Changing a nanobody against Neisseria RodA

The target is rod shape-determining protein RodA from Neisseria, possibly a single domain of it: MKITENHLAEATSFFSSSQGILQIGEQTYSEPICWQDGKISIVPQATIGELNEQIFISAIEAAENHPEVIIIGTGAKQQFMHPKIAAALSTYGVGLECMNTASACRTLVLLQGEGRSTWAWLWP

The starting nanobody, numbered sequentially rather than by an antibody scheme: QVQLVESGGGVVQAGGSLRLSCAASGSLLNVVGIAWYRQAPGNVRRLVAAIHIVLEEINYEDSVRGRFTISRDNAENTVSLQMNSLKPEDTAIYYCNVRRVDLPARRFTDSWGQGTQVTVSS

Backbone model:
């Protein structure tokens, strides 16, 4: 069994979620957060139902470069968002993927390893 | 590339009206915004009115709200600015703007017309 793995030399942010707590790197969060290519901020929307296309478009228009995809971690159980949000983001070339937060964390680790520009909104 | 041609400028007395028109042609993919800006002598170019295509929202500078109306004709690929109750302070060069997303770069690209002069005499 070999332990010397060059995969550990590829610096990526680690994401996990368990029992209402998000871990991003060495930090933990019990509030909804937004991840934008290494920047973390607190999300004021307590529930997924408060999201609309304006929130995402405002973030995109404030950024110098748009992400390839936005990942939504909807909490312990997968929730769905109105399809018009994904449609609005497609004009900007931005994908939208919704899943439960544990799955979102695993997806973010994978996408970070591929070097893709990714943003995330995560509900613990 | 996108080409924009403004028309409808001119000289008018205070209280009068003008209608500006902007004809767009070329590659009109991924348009997210259509707007009129104006620039008075010695000042920066400032937004007058805008249509956000994706959000379907219209915004006006405070000083023109209620007097100016921006509208779009998709069949003609034109955008218009109806300007009523004109004041001397509305005197400026008016520019049409189209904002698109440049894919695959995933950033904005703005196209501008050459401008049309509006002069409001007292």
């Amino acid at each position: 069994m070999k332990i010397t793995e060059n995969h550990l030399a590829e610096a990526t942010s680690f994401f996990s979620s368990s029992q209402g707590i998000l871990q991003i790197g060495e930090q933990t969060y019990s509030e909804p957060i937004c991840w934008q290519d290494g920047k973390i901020s607190i999300v004021p929307q307590a529930t997924i139902g408060e999201l609309n296309e304006q929130i995402f478009i405002s973030a995109i228009e404030a950024a110098e470069n748009h992400p390839e995809v936005i990942i939504i971690g909807t909490g312990a159980k997968q929730q769905f968002m109105h399809p018009k949000i994904a449609a609005a983001l497609s004009t900007y070339g931005v994908g939208l993927e919704c899943m439960n937060t544990a799955s979102a964390c695993r997806t973010l680790v994978l996408l970070q390893g591929e070097g893709r520009s990714t943003w995330a909104w995560l509900w613990p | 590339q996108v080409q924009l041609v403004e028309s409808g400028g001119g000289v008018v007395q205070a209280g009068g009206s003008l209608r500006l028109s902007c004809a767009a042609s070329g590659s009109l993919l991924n348009v997210v915004g259509i707007a009129w800006y104006r620039q008075a002598p010695g000042n920066v170019r400032r937004l007058v009115a805008a249509i956000h295509i994706v959000l379907e929202e219209i915004n006006y500078e405070d000083s023109v709200r209620g007097r100016f109306t921006i509208s779009r004709d998709n069949a003609e690929n034109t955008v218009s600015l109806q300007m009523n109750s004109l004041k001397p302070e509305d005197t400026a060069i008016y520019y049409c703007n189209v904002r698109r997303v440049d894919l695959p770069a995933r950033r904005f690209t703005d196209s501008w017309g050459q401008g049309t002069q509006v002069t409001v005499s007292s």

All structures and binding outcomes here are model predictions, so experiments might show something different.

1. Q: Is tighter or looser binding predicted after H52V/R106V? A: Much looser, so the starting nanobody remains the reference, the best design so far. In it, binder His52 in CDR2 hydrogen-bonds to target Glu61 and Tyr92, both on helices. Binder Arg106 in CDR3 pairs backbone to backbone with target loop residue His66 and rests against His66 and Glu68. The changed binder cannot be placed reliably. Valine lacks histidine's polar groups and arginine's reach, and either loss could matter.

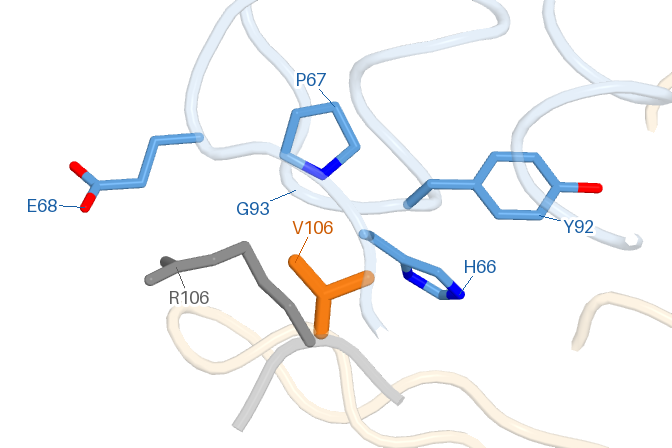
R106V overlaid on the reference pose, with the old side chain gray, the new one orange and target residues, including His66 and Glu68, blue. Throughout, dashed lines are the polar contacts of just the one model drawn; only those that persist from model to model count as bonds in the text.

2. Q: In which direction does N30S/R106P shift affinity? A: Sharply downward, by prediction. Binder Asn30 in CDR1 only grazes target Thr91, whereas Arg106 holds the target's His66 loop. No dependable complex emerges. Proline restricts the backbone and has no amide hydrogen, which may spoil the pairing with that loop, though its effect is not isolated.

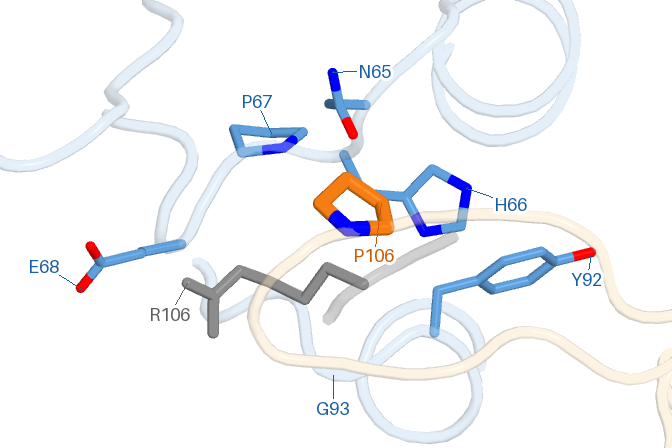
R106P overlaid on the reference pose near target His66, Pro67 and Glu68.

3. Q: Is binding increased, decreased or unchanged by N30S/L55F? A: Predicted binding is greatly decreased. In the reference, binder Leu55 in CDR2 lies against target helix residues Gln54 and Ile57. A rigid aromatic ring may fit poorly there, but the new contacts are uncertain and N30S could also contribute.

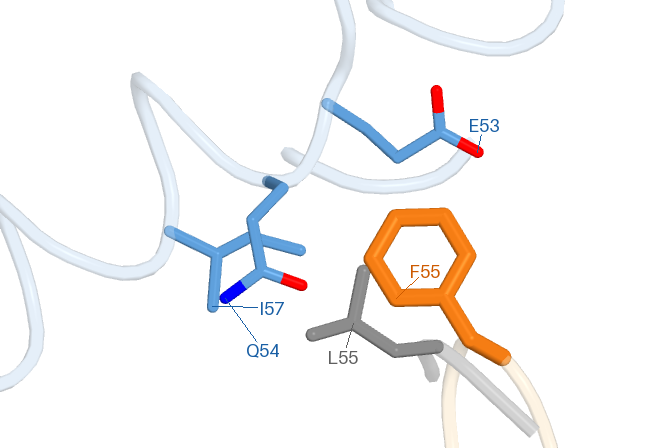
L55F overlaid on the reference pose near target Glu53, Gln54 and Ile57.

4. Q: Could you say whether the binder attaches better after L55N/F108L? A: No, it is expected to attach far less well. Binder Leu55 normally covers target Ile57, while binder Phe108 in CDR3 meets target Glu61, His66 and Tyr92. One change makes a hydrophobic contact polar and the other shrinks a side chain. Without a trustworthy structure, their effects cannot be separated.

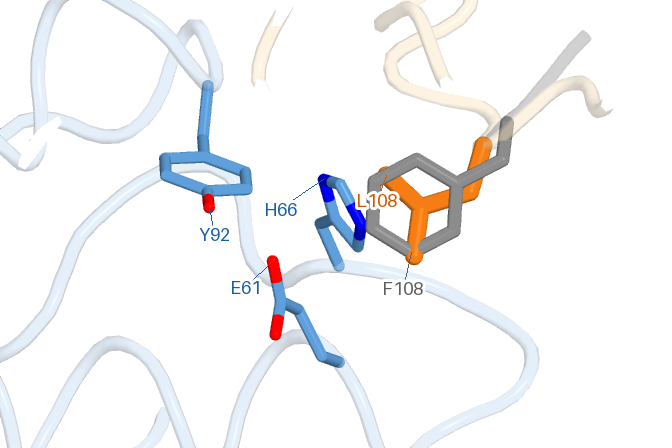
F108L beside target Glu61, His66 and Tyr92.

5. Q: How does N30L/H52M compare with the reference? A: It is predicted to underperform badly, with no clear binding position. Methionine cannot reproduce the hydrogen bonds from binder His52 to target Glu61 and Tyr92. That is a plausible cause, although the leucine introduced near target Thr91 may play a part.

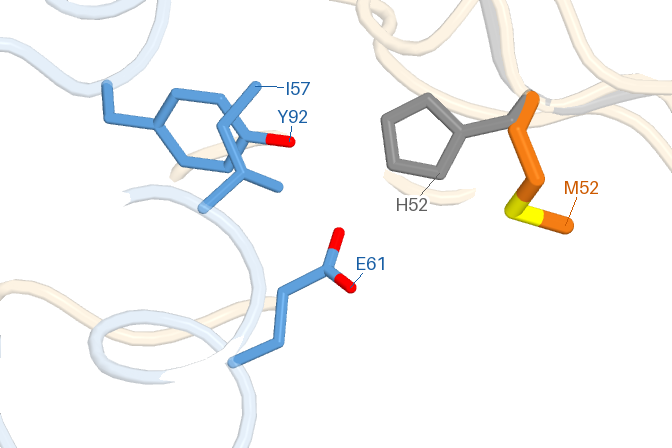
H52M overlaid on the reference pose near target Ile57, Glu61 and Tyr92.

6. Q: Tighter or looser binding after N30D/R107L? A: Much looser, as modelled. Binder Asn30 skims target Thr91, and binder Arg107 in CDR3 only brushes target Glu64, Asn65 and His66. Such light contacts do not explain why the complex becomes uncertain. Both changes make the binder more negative, which may be unfavorable beside this glutamate-rich site.

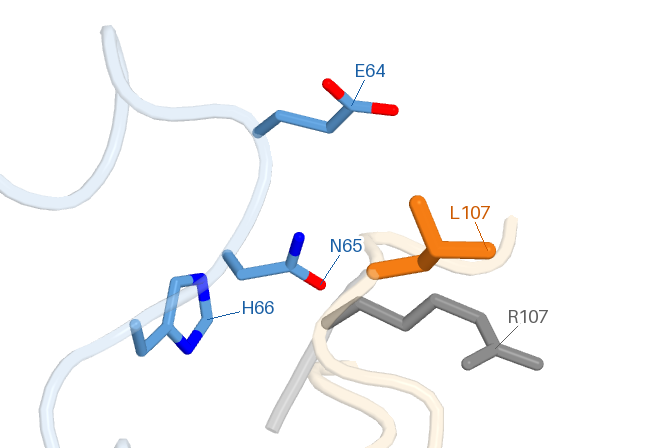
R107L beside target Glu64, Asn65 and His66.

7. Q: Which way does L55Q/R106S move affinity? A: Computed affinity drops steeply, and no convincing arrangement is found. Glutamine puts a polar amide where binder Leu55 meets target Ile57. Serine is probably too short to lie along target His66 and Glu68 as binder Arg106 does. Either could weaken the interface.

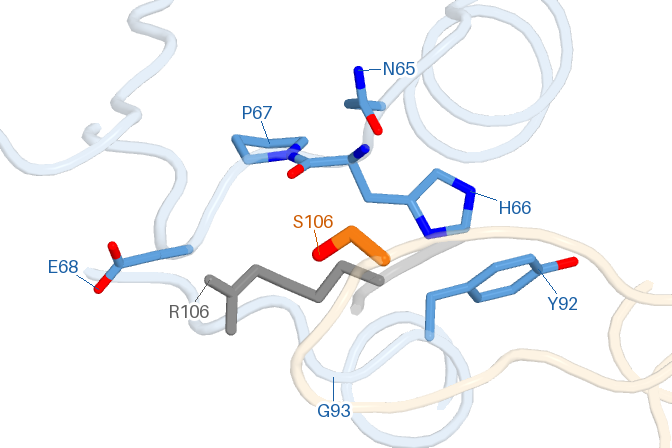
R106S overlaid on the reference pose near target Asn65, His66 and Glu68.

8. Q: Does V101I/R107K leave binding increased, decreased or unchanged? A: Strongly decreased in the prediction. Binder Val101 in CDR3 sits against target His66 and Tyr92, where isoleucine's extra carbon might cause crowding. Lysine keeps the charge of binder Arg107 but changes its shape. The new contacts are unresolved, leaving the large cost of these conservative changes unexplained.

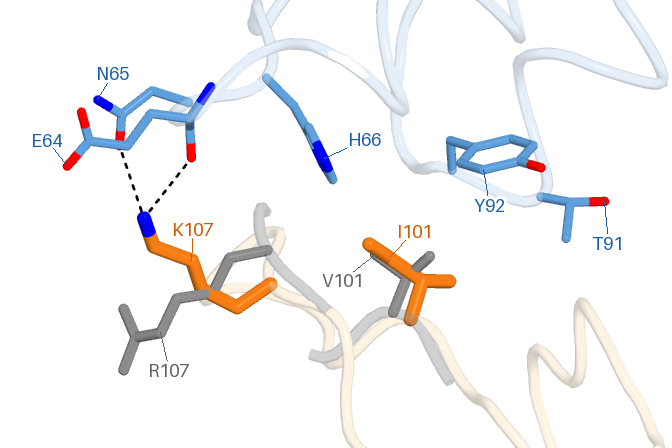
V101I/R107K beside target Glu64, Asn65, His66 and Tyr92.

9. Q: Does the binder attach better after N30V/F108H? A: No, it is predicted to attach about as before, and the reference stays. Binder Val30 grazes target Thr91 just as asparagine does. Binder His108 keeps the packing against target Glu61 and His66 and adds a hydrogen bond to His66, but gives up packing against Tyr92. Binder Leu103 also eases off target Gly93. The gain and losses may cancel.

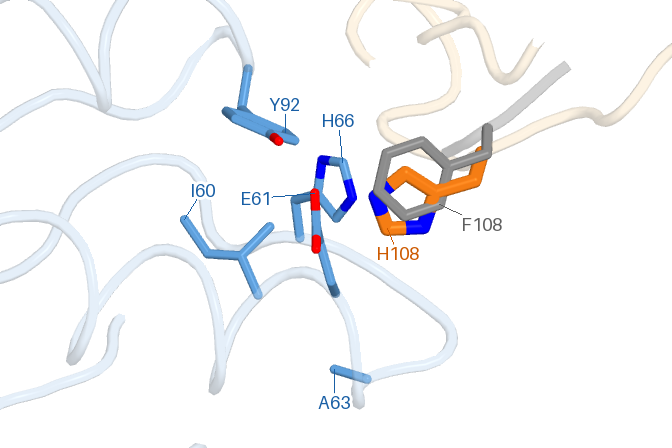
F108H beside target Glu61, His66 and Tyr92.

10. Q: How does R106K/F108Y fare against the reference? A: It falls far short in the model, with no reliable placement. Lysine retains the charge of binder Arg106 but lacks its flat guanidinium group. Tyrosine adds a hydroxyl where binder Phe108 meets target Glu61, His66 and Tyr92. Charge alone may be insufficient at the first position, or the hydroxyl may fit badly at the second.

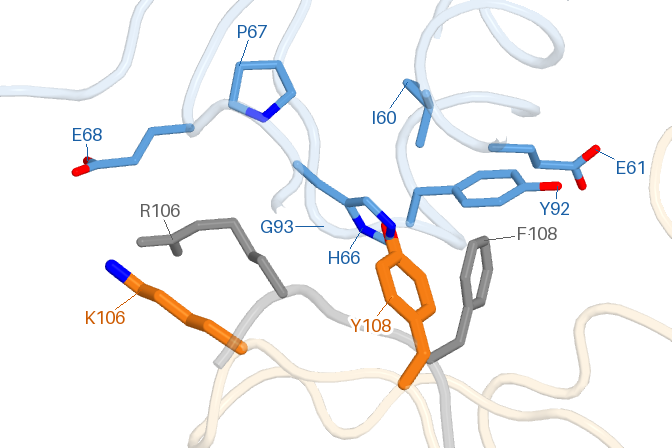
R106K/F108Y overlaid on the reference pose near target Glu61, His66, Glu68 and Tyr92.

11. Q: Is binding tighter or looser with V54E/R106T? A: Far looser binding is expected. Binder Val54 in CDR2 nestles among target Ile57, Ala88, Thr91 and Tyr92, a largely hydrophobic patch where burying glutamate would probably be costly. Threonine also removes the long side chain of binder Arg106. The resulting complex is too uncertain to show which matters more.

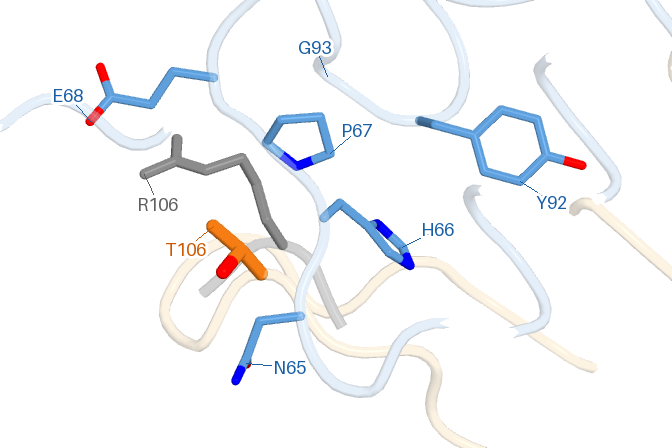
R106T overlaid on the reference pose near target His66, Pro67 and Glu68.

12. Q: In which direction does P104R/F108L shift affinity? A: Upward; predicted affinity rises, and this design becomes the reference. Binder Leu108 keeps phenylalanine's contacts with target Glu61, His66 and Tyr92, while binder position 104 in CDR3 has no lasting contact before or after. The backbone of binder Ala105 gains a hydrogen bond to target Asn65, and binder Arg106 gains one to the backbone of target His66. Packing is lost between binder Val101 and target His66, and between binder Leu103 and target Gly93. CDR3 may settle better against the target loop, and added positive charge may suit the acidic site, but neither change can be credited alone. Since Leu108 is tolerated here, L55N looks the likelier problem in design 4.

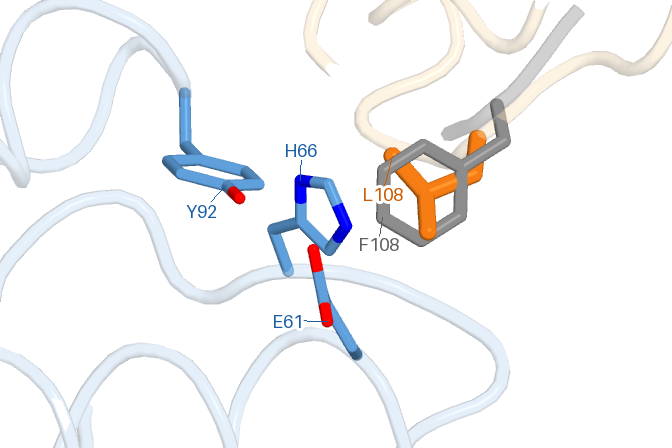
F108L beside target Glu61, His66 and Tyr92.

13. Q: Is binding increased, decreased or unchanged when V101L/R107Y is added? A: Modelled binding is greatly decreased. In the reference, binder Val101 rests on target Tyr92, and binder Arg107 lightly touches the target loop from Glu64 to His66. No firm new contacts can be read. As in design 8, a larger residue replaces the valine and the arginine is removed, so either could be responsible.

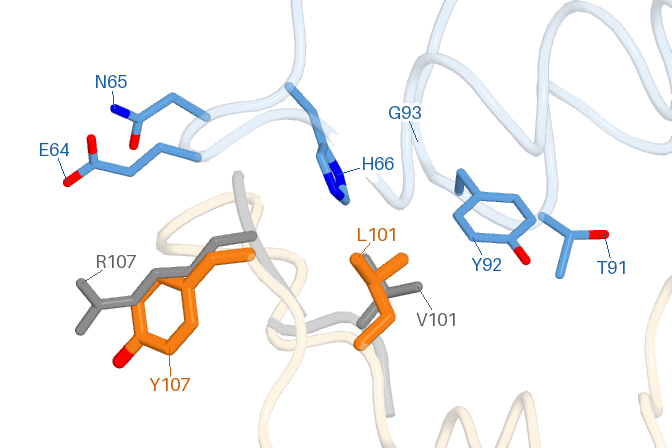
V101L/R107Y beside target Glu64, Asn65, His66 and Tyr92.

14. Q: Could you say whether N30G/L103F makes the binder attach better? A: Yes, it is predicted to attach better, and both changes join the reference. In CDR3, binder Leu103 only skims target Thr91, Tyr92 and Gly93, whereas Phe103 packs against Tyr92 and Gly93. A flat ring may suit the backbone that glycine leaves exposed. Binder Gly30 loses asparagine's faint contact with target Thr91, yet could help by letting CDR1 relax.

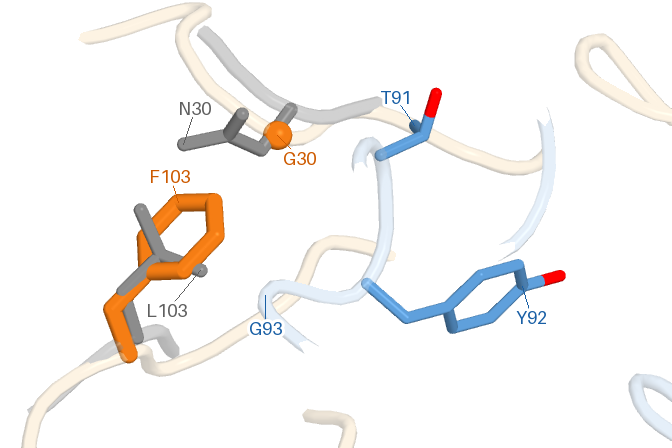
N30G/L103F beside target Thr91, Tyr92 and Gly93.

15. Q: How does V32F/H52F compare with the reference? A: It is expected to underperform by a wide margin, and its position on the target is unclear. Binder Val32 in CDR1 already touches target Tyr92, so a ring may crowd it. Phenylalanine also cannot make the hydrogen bonds from binder His52 to target Glu61 and Tyr92, a loss shared with designs 1 and 5.

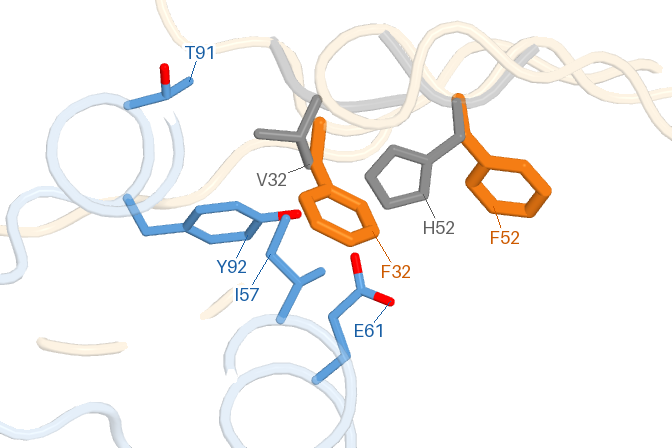
V32F/H52F overlaid on the reference pose near target Ile57, Glu61 and Tyr92.

16. Q: Tighter or looser binding after E57D/F103Y? A: Much looser by prediction, with no dependable structure. Binder Glu57 in CDR2 only just reaches target Gln54, and aspartate is shorter. Tyrosine adds a hydroxyl to the binder ring lying against target Tyr92 and Gly93, perhaps burying a polar group without a partner. The contacts do not settle the cause.

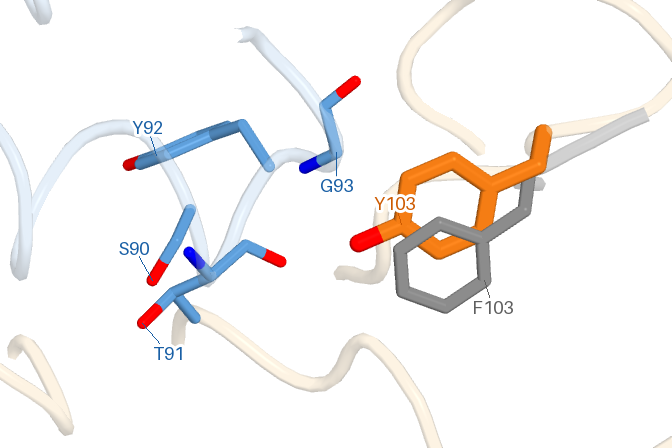
F103Y overlaid on the reference pose near target Thr91, Tyr92 and Gly93.

The best overall is design 14, carrying N30G/L103F/P104R/F108L. It is predicted to bind far better than the starting nanobody, with moderate confidence in the modelled interface.

Its sequence: QVQLVESGGGVVQAGGSLRLSCAASGSLLGVVGIAWYRQAPGNVRRLVAAIHIVLEEINYEDSVRGRFTISRDNAENTVSLQMNSLKPEDTAIYYCNVRRVDFRARRLTDSWGQGTQVTVSS

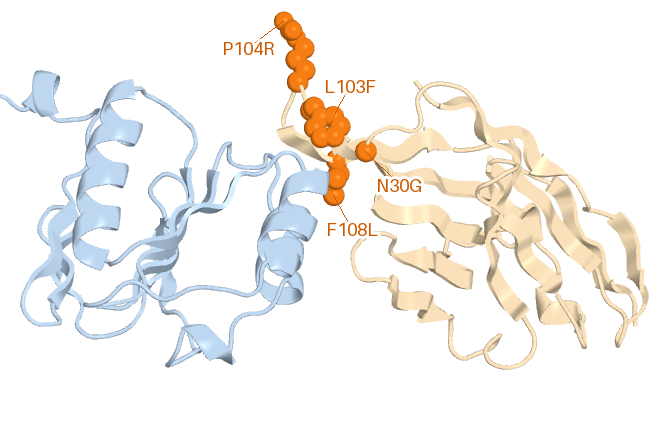
The final complex, with the target pale blue, the binder pale orange and side chains that differ from the start as orange spheres.

The predictions favor a binder that surrounds target Tyr92 while holding the target's His66 loop. Against the helices, they favor compact hydrophobic residues at binder Val32, Val54, Leu55 and Val101, with His52 supplying hydrogen bonds. Against the loop, they favor the long side chain of binder Arg106 and backbone hydrogen bonds from Ala105 and Arg106. Binder Leu108 bridges helices and loop, and Phe103 lays a nonpolar ring on target Tyr92 and Gly93. Binder Gly30 and Arg104 accompany the gains without steady contacts of their own.

The predictions argue against replacing binder His52, Arg106 or Arg107, making positions 54 or 55 polar, enlarging 32, 55 or 101, and placing tyrosine at 103 or 108. Because every design pairs two changes, each of these cautions is an inference.